Scientist: The target is diamine acetyltransferase 1: MVIWELAKYEEMEHQVALTEKDLLEDGFGETPFYHCIIAEIQGESSSEDPKVVGFAMYYFTYDPWVGKQLYLEEFFVMNEYRGLGMGSEILRHLSDLAMKTRCTGMMFVVAENNAPSMQFYKRRGAEDLSQEEGWRLFRFDKDSLLKMATPAEE

The starting minibinder is: SNYPDISSKNPEELTDKIVKFYKDRGDKVVVEEEEIVFNGKTVEATSIDIYDPKSGSDLPDSSPLTFIAEHDGKEYLINIMVL

Predicted structure:
């Protein structure tokens, strides 16, 4: 399954608990939690199968003050194929989708030490909200959620 | 599967396979040509608009985009689609 291979490419993983079954159910089952865009490339007159060289995973969130947002969870172009404008075209496709679905913005996180990606987004007008507004990203893991959901014993 | 598993050797064959898959599924399919800007250059692309007949929307449910682009003297067939 091409989506599973992309997830493995992005998530080199002694630590990843996700299965292919879960990935398929969560994205393509009765209630999808995420959507995907792929970019495929194929050489001229080749009998070879198309190669997936770009990928985006997104879903919709809701801001109580401004409405629908497109959340970009994963976005990459394979190194061998960078420099063709593929990243820009995938981002254009996402932007068009956001407008057609009445989103008022696109949200994402970028690792602080990923300067190429930071520059890519900033050149296209992205604002660094952690710097400008001071937000922090927090997570409760599964064990924490289980503890909070368990009734207190006296 | 709810999306095509398509491989193709040329652009016309790829478009035909995409169109056939969605028509066989019962969707309305409209193929259009449009100009896009890719890597700073204007190229012609094929937009394949997919309409679910049960949808209440007059907008397409997905729009695969297919085009040929050149880089360093090589041609590439490119397909961008929502799965």
């Amino acid at each position: 399954m091409v989506i599973w291979e992309l997830a493995k490419y992005e998530e080199m993983e002694h630590q990843v608990a996700l299965t292919e079954k879960d990935l398929l159910e969560d994205g393509f089952g009765e209630t999808p939690f995420y959507h995907c865009i792929i970019a495929e490339i194929q050489g001229e007159s080749s009998s070879e199968d198309p190669k997936v060289v770009g990928f985006a995973m997104y879903y919709f969130t809701y801001d109580p003050w401004v409405g629908k947002q497109l959340y970009l969870e994963e976005f990459f172009v394979m190194n061998e194929y960078r420099g063709l404008g593929m990243g820009s075209e995938i981002l254009r496709h996402l932007s068009d989708l956001a407008m057609k679905t009445r989103c008022t913005g696109m949200m994402f996180v970028v690792a602080e030490n990923n300067a190429p990606s930071m520059q890519f987004y900033k050149r296209r007008g992205a604002e660094d909200l952690s710097q400008e507004e001071g937000w922090r990203l927090f997570r409760f893991d599964k064990d924490s959620l289980l503890k909070m959901a368990t009734p207190a014993e006296e | 599967s709810n999306y095509p598993d398509i491989s193709s050797k040329n652009p016309e064959e790829l478009t035909d396979k995409i169109v056939k898959f969605y028509k066989d599924r019962g969707d309305k399919v409209v193929v259009e040509e449009e100009e896009i800007v890719f890597n700073g250059k204007t190229v012609e692309a094929t937009s394949i608009d997919i309409y679910d007949p049960k949808s209440g929307s007059d907008l397409p449910d997905s729009s695969p985009l297919t085009f040929i682009a050149e880089h360093d003297g090589k041609e590439y067939l490119i397909n961008i689609m929502v799965l």

Colleague: All the structures and binding outcomes here are computed predictions, with nothing measured.

Scientist: The first step is N79V. Binder N79, in strand 4, shares a backbone hydrogen bond with target E40. Where does the variant land relative to the start?

Colleague: On par in the predictions, so the start remains our baseline. Valine keeps the bond, which needs no particular side chain.

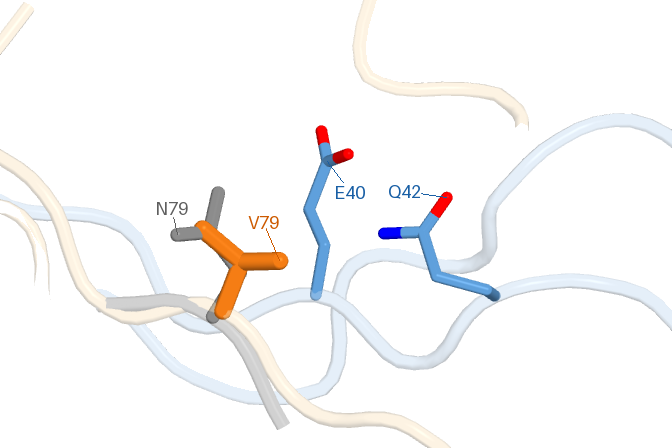
N79V near target E40 and Q42, with the old side chain gray, the new one orange and target residues blue. Throughout, dashed lines are the polar contacts of just the one model drawn; the description keeps to bonds found in a majority of the models.

Scientist: Binder loop residue N2 grazes target F28, and V82 in strand 4 rests on target I37. Your verdict on N2H with V82S: tighter, looser or the same?

Colleague: The same predicted binding, so neither is kept. H2 has no lasting contact, S82 only brushes target C36, I37 and Y58, and binder S8 loses its bond to target Q42. Neither original side chain seems essential.

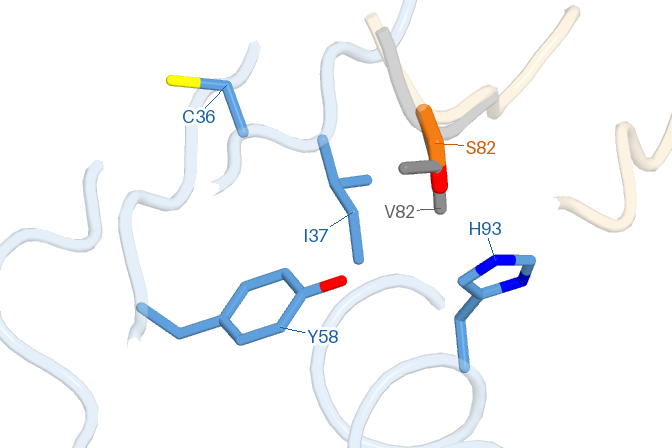
V82S beside target C36, I37, Y58 and H93.

Scientist: Binder F38, in strand 1, lies against target L84, G85, M86 and E89, while L77 in strand 4 pairs with the backbone of target Q42. Are F38Y and L77R together tolerated without loss of affinity?

Colleague: No, predicted affinity falls sharply, and both are dropped. No reliable pose emerges. The added hydroxyl may crowd a snug site, or arginine may disturb the strand, but their effects can't be separated.

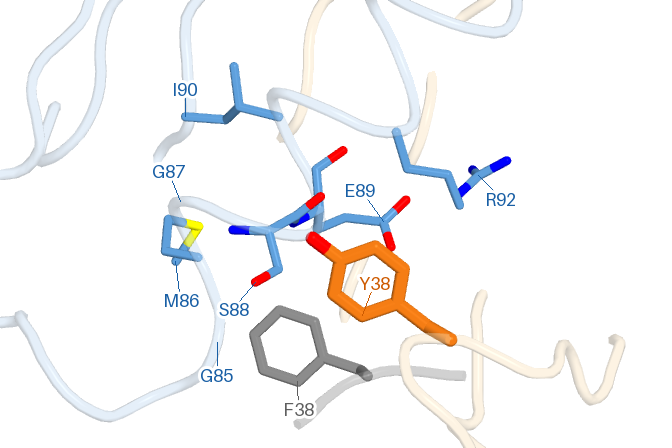
F38Y overlaid on the earlier pose, near target G85, M86 and E89.

Scientist: Binder loop residue N39 touches target L84. Where does N39Y land?

Colleague: Below the baseline in predicted binding. Its placement is uncertain, so I can only suggest that a large ring suits this loop poorly.

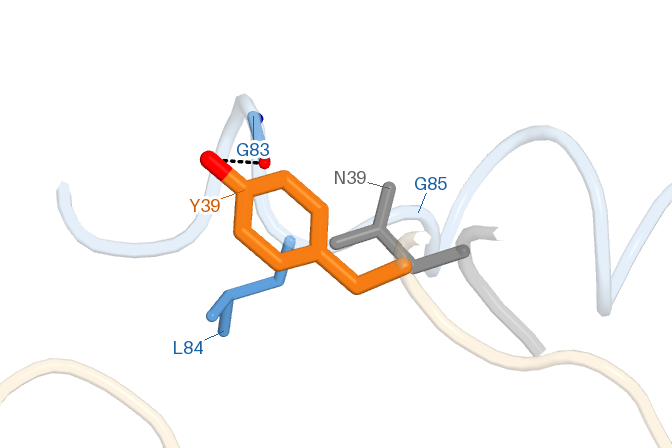
N39Y near target G83, L84 and G85.

Scientist: And N39F, at that same contact with target L84: tighter, looser or the same?

Colleague: Much looser, as modelled, again with no trustworthy pose, so N39 stays. Asparagine adopts turn geometries that aromatic residues find costly, which could explain both results.

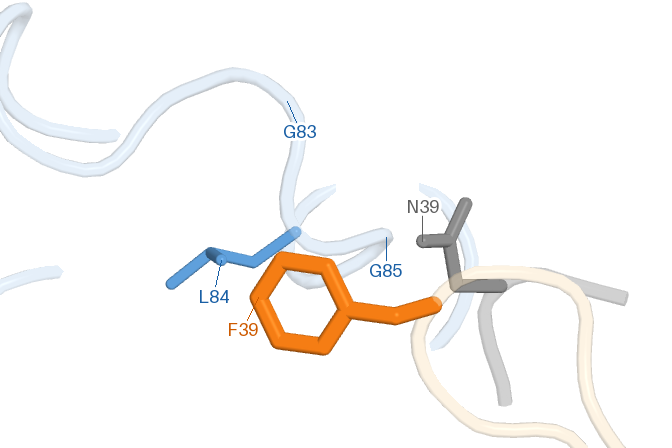
N39F overlaid on the earlier pose, near target G83, L84 and G85.

Scientist: Binder L65, in strand 3, just reaches E89 and R92 on a target helix. Is L65E tolerated?

Colleague: Yes, and predicted affinity even improves, making this the baseline. E65 forms a salt bridge with target R92, and both hydrogen-bonds to and leans on target H93. Those gains probably outweigh repulsion from nearby target E89.

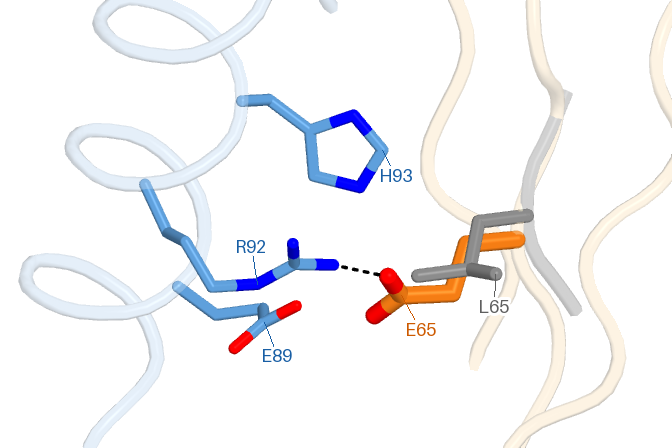
L65E beside target E89, R92 and H93.

Scientist: Binder loop residue I6 skims target Q42 and P50. Where does I6T land?

Colleague: Above the baseline in the predictions, so it is carried forward with E65. T6 hydrogen-bonds to target E40 and, through its backbone, to target Q42. A small hydroxyl-bearing residue seems to suit this polar patch better than a hydrocarbon.

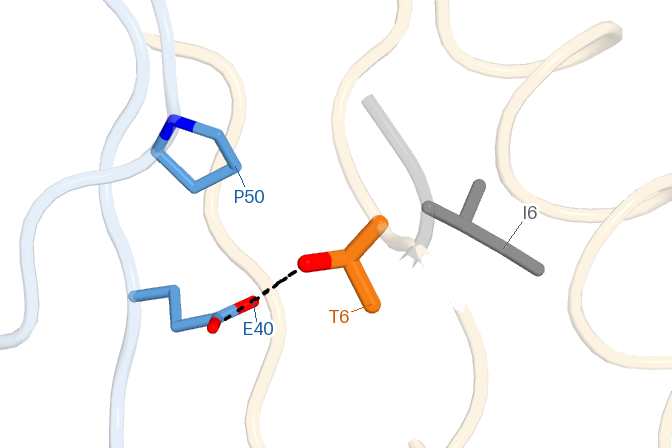
I6T beside target E40 and P50.

Scientist: Binder E65 pairs with target R92, and I78 in strand 4 sits against target I41 and M86. What is the verdict on E65M with I78V?

Colleague: Looser, by the computation, so both are set aside. M65 touches target E89 but cannot form the salt bridge, and the shorter V78 keeps target M86 while losing I41. Either loss could be responsible.

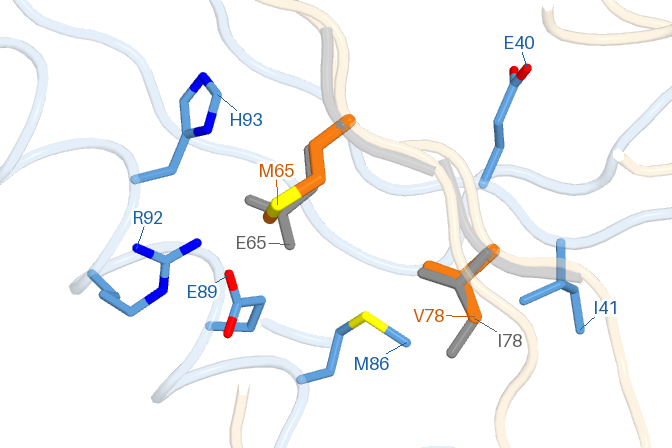
E65M and I78V with target I41, M86, E89 and R92.

Scientist: Binder L77 lies against target Q42 and pairs with its backbone. Is L77I tolerated?

Colleague: Yes, with predicted affinity unchanged, and the baseline stands. I77 keeps both interactions and reaches target E44, while binder I78 slips off target I41. The preserved backbone pairing is probably what counts.

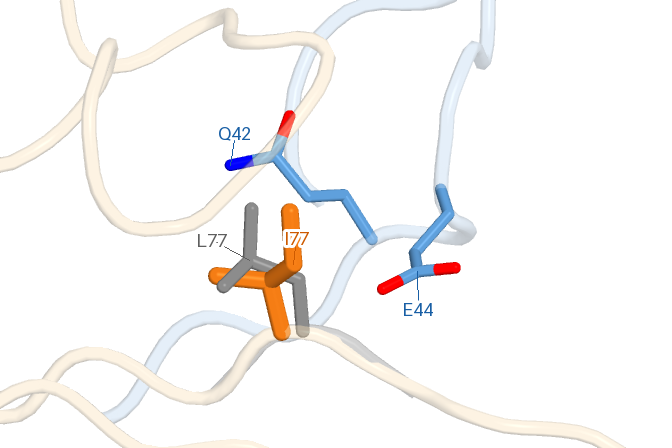
L77I beside target Q42 and E44.

Scientist: In binder strand 4, I80 nestles against target A39, E89 and H93, and V82 against target I37. Where does I80L with V82L land?

Colleague: Below the baseline, the predictions say. L80 loses target E89, and L82 meets target Y58 instead of I37. Salt bridges from binder E34 and D49 to target R92 and K100 also disappear. Side chains that branch next to the backbone may fit this strand better, though neither replacement can be blamed alone.

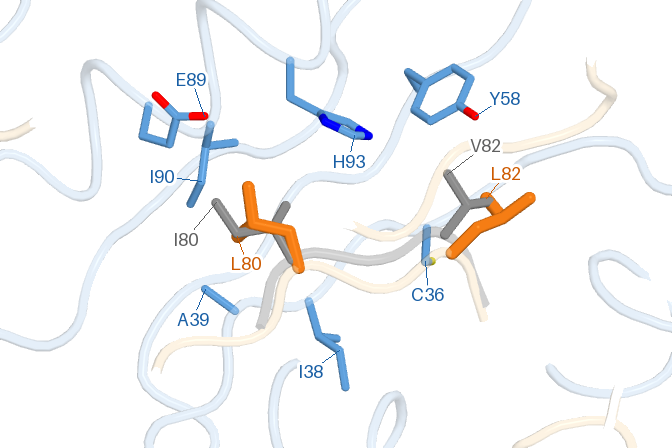
I80L and V82L among target A39, Y58, E89 and H93.

Scientist: Binder T15, in helix 1, has no consistent contact with the target. Is T15S tighter, looser or the same?

Colleague: The same, as computed, so T15 stays. Serine makes no contact either. Elsewhere, binder K74 gains a salt bridge to target E44 and binder D49 loses its bridge to target K100, with no apparent net effect.

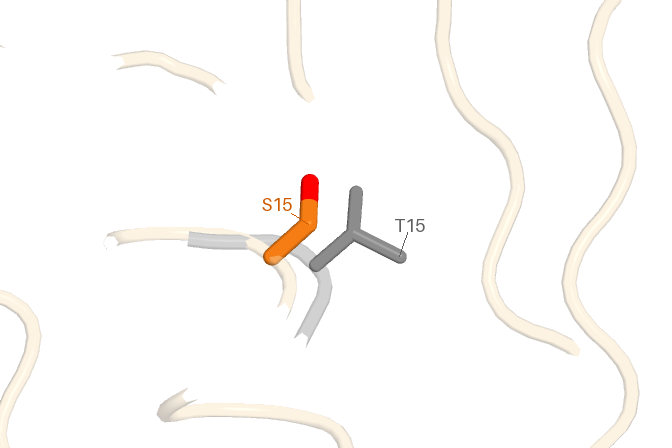
T15S, with no target residue close enough to draw.

Scientist: Binder Y76, in strand 4, leans on target I41. Is Y76T tolerated?

Colleague: Yes, expected affinity holds level, leaving the baseline as it is. Threonine still touches target I41 while several surrounding contacts shift, so the ring appears dispensable.

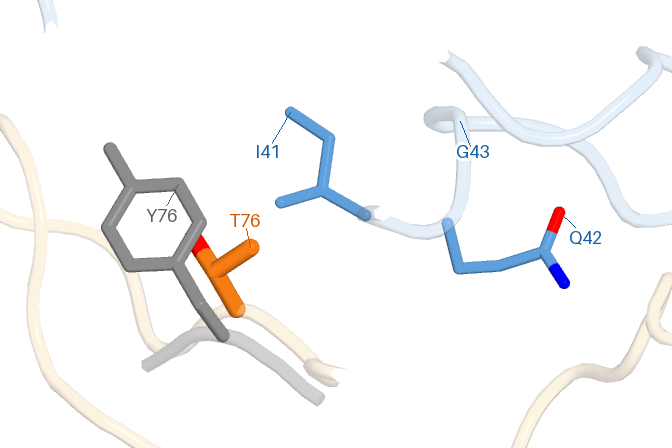
Y76T beside target I41, Q42 and G43.

Scientist: Back to binder V82, on target I37. Where does V82T land?

Colleague: On par in predicted binding, and valine remains. Threonine has a similar shape but is more polar, and only grazes target C36, I37 and Y58. As with serine, weaker packing here seems to cost little.

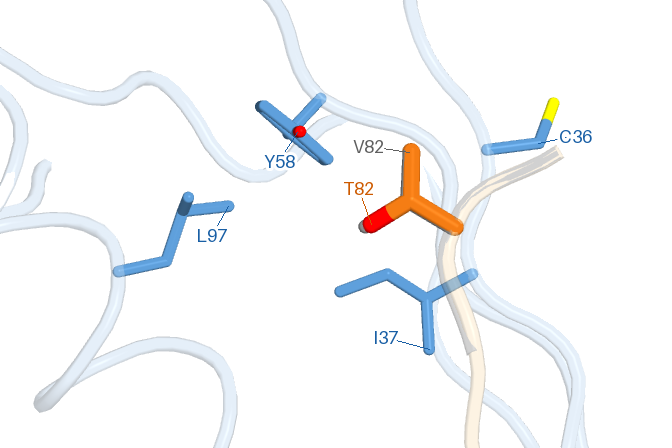
V82T near target C36, I37, Y58 and L97.

Scientist: Binder D49, in strand 2, has that salt bridge with target K100. Your verdict on D49W?

Colleague: The same modelled binding, so it isn't adopted. Tryptophan lies against target L97 and K100, while binder P60 and S63 lose touch with that lysine. New nonpolar contact may roughly repay the lost interactions.

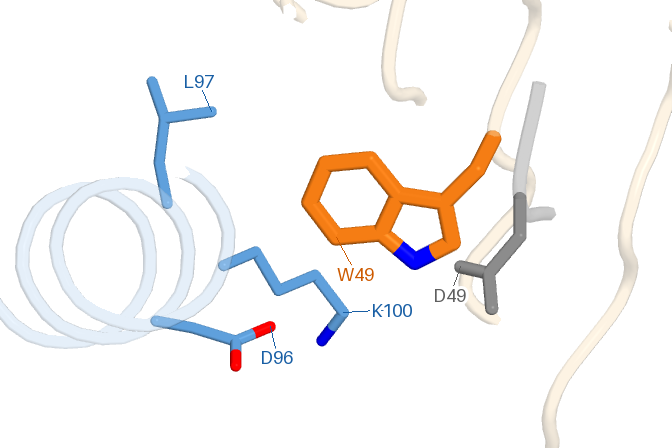
D49W beside target D96, L97 and K100.

Scientist: Binder loop residue S7 rests on target P50. Is S7A tolerated?

Colleague: Yes, with no change in predicted affinity or in the baseline. Alanine keeps that contact, suggesting the serine hydroxyl contributes little.

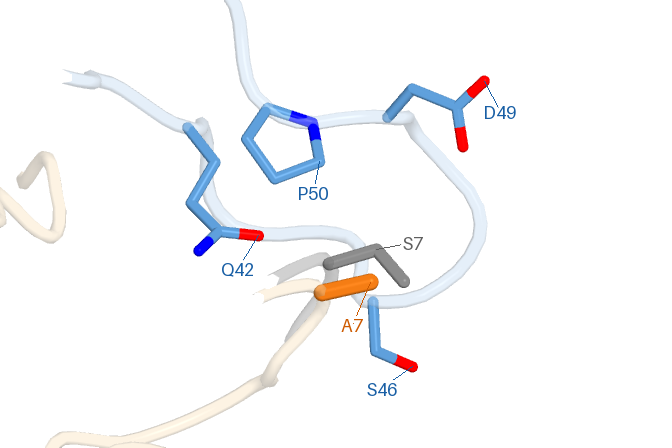
S7A near target Q42, S46, D49 and P50.

Scientist: S7F puts a ring at that same contact with target P50. Where does it land?

Colleague: Level with the baseline in the predictions, so S7 stays. Phenylalanine spreads along the target loop from S46 to P50. That loop is mostly polar and may be mobile, so covering more of it need not help.

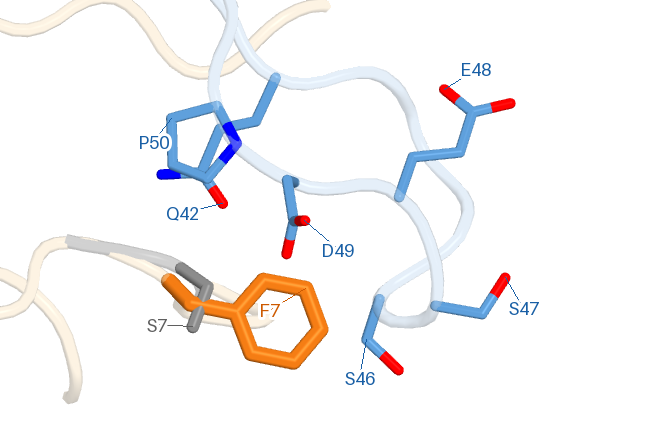
S7F along target S46, S47, E48, D49 and P50.

Scientist: Binder L14, in helix 1, makes no sustained target contact. Is L14H tighter, looser or the same?

Colleague: Looser, as predicted, so leucine is retained. Histidine doesn't engage the target either, but binder T6 loses its backbone bond to target Q42, and binder L77 its packing there. A polar ring may upset the binder's own packing and shift these residues indirectly.

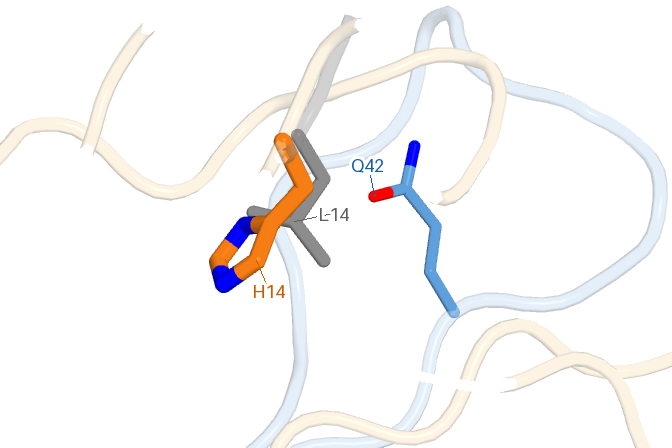
L14H with target Q42.

Scientist: Binder loop residue S8 bonds through its backbone to target Q42, and P64 in strand 3 has no regular target contact. Are S8A and P64Y tolerated together?

Colleague: Yes, and predicted affinity rises greatly, so both join the baseline. A8 keeps the bond, and Y64 makes no steady contact, so local contacts don't explain the gain. Elsewhere, binder Y3, E65 and I80 pick up packing against target F28, H93 and M86, respectively, while binder E34 and D49 lose their salt bridges. Replacing proline might regularize the strand and reseat the binder, but neither replacement is seen alone.

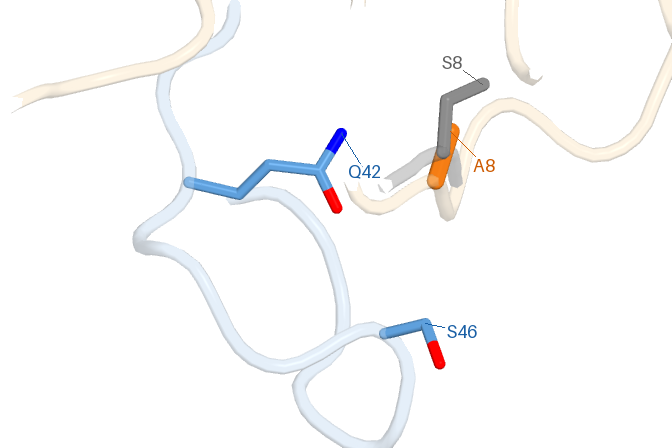
S8A near target Q42 and S46.

Scientist: Binder A8 has that backbone bond to target Q42, and binder V82 now touches target I37 and H93. Where does A8G with V82I land?

Colleague: On par, as computed, so neither is carried forward. Glycine keeps the bond and isoleucine keeps both neighbours, which probably explains the tie.

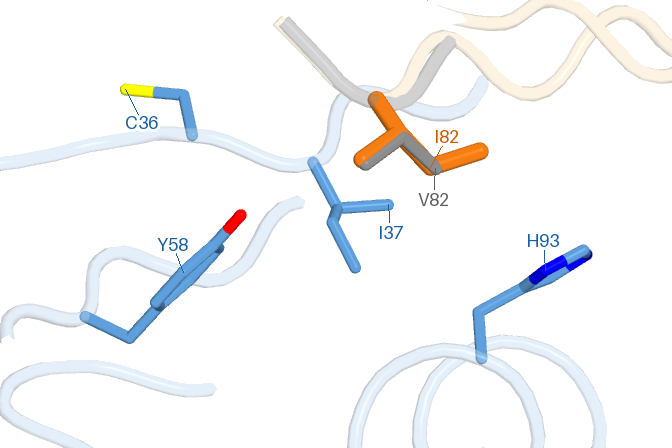
V82I beside target C36, I37, Y58 and H93.

Scientist: Which design comes out best overall?

Colleague: The one carrying I6T, S8A, P64Y and L65E, predicted to bind far better than the start, with a confidently modelled interface: SNYPDTSAKNPEELTDKIVKFYKDRGDKVVVEEEEIVFNGKTVEATSIDIYDPKSGSDLPDSSYETFIAEHDGKEYLINIMVL

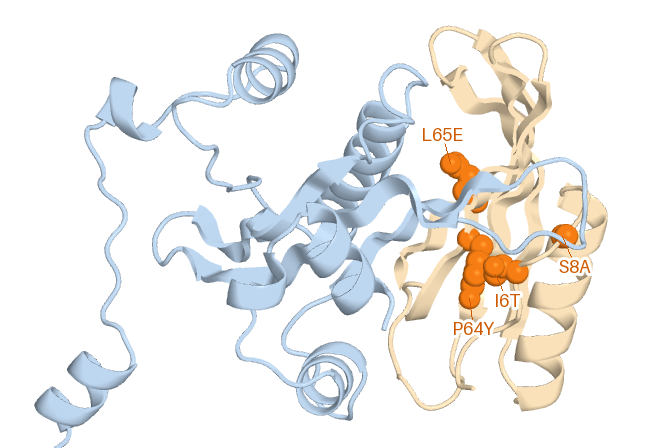
The final complex, with the target pale blue, the binder pale orange and side chains that differ from the start as orange spheres.

Scientist: So what does this target want from a binder?

Colleague: The predictions favor a strand that pairs with the target's own, with binder L77, N79, M81 and L83 bonding to the backbone of target Q42, E40, I38 and C36. Between them, binder I78 and I80 supply branched hydrophobic side chains against target A39, I41 and M86, and binder F38 covers the patch around target L84 to E89.

They also favor well-matched polar groups: threonine at binder position 6 for target E40, and glutamate at binder position 65 for target R92 and H93. Binder A8 and Y64 are favored as a pair. Binder positions 7, 49, 76 and 79 accept the replacements tried without gain, as does 82 with serine, threonine or isoleucine.

They argue against aromatic rings at binder position 39 and histidine at 14, even though the latter lies off the interface. The combinations F38Y with L77R, E65M with I78V, and I80L with V82L are also best avoided, although which member of each lowers predicted affinity is unresolved.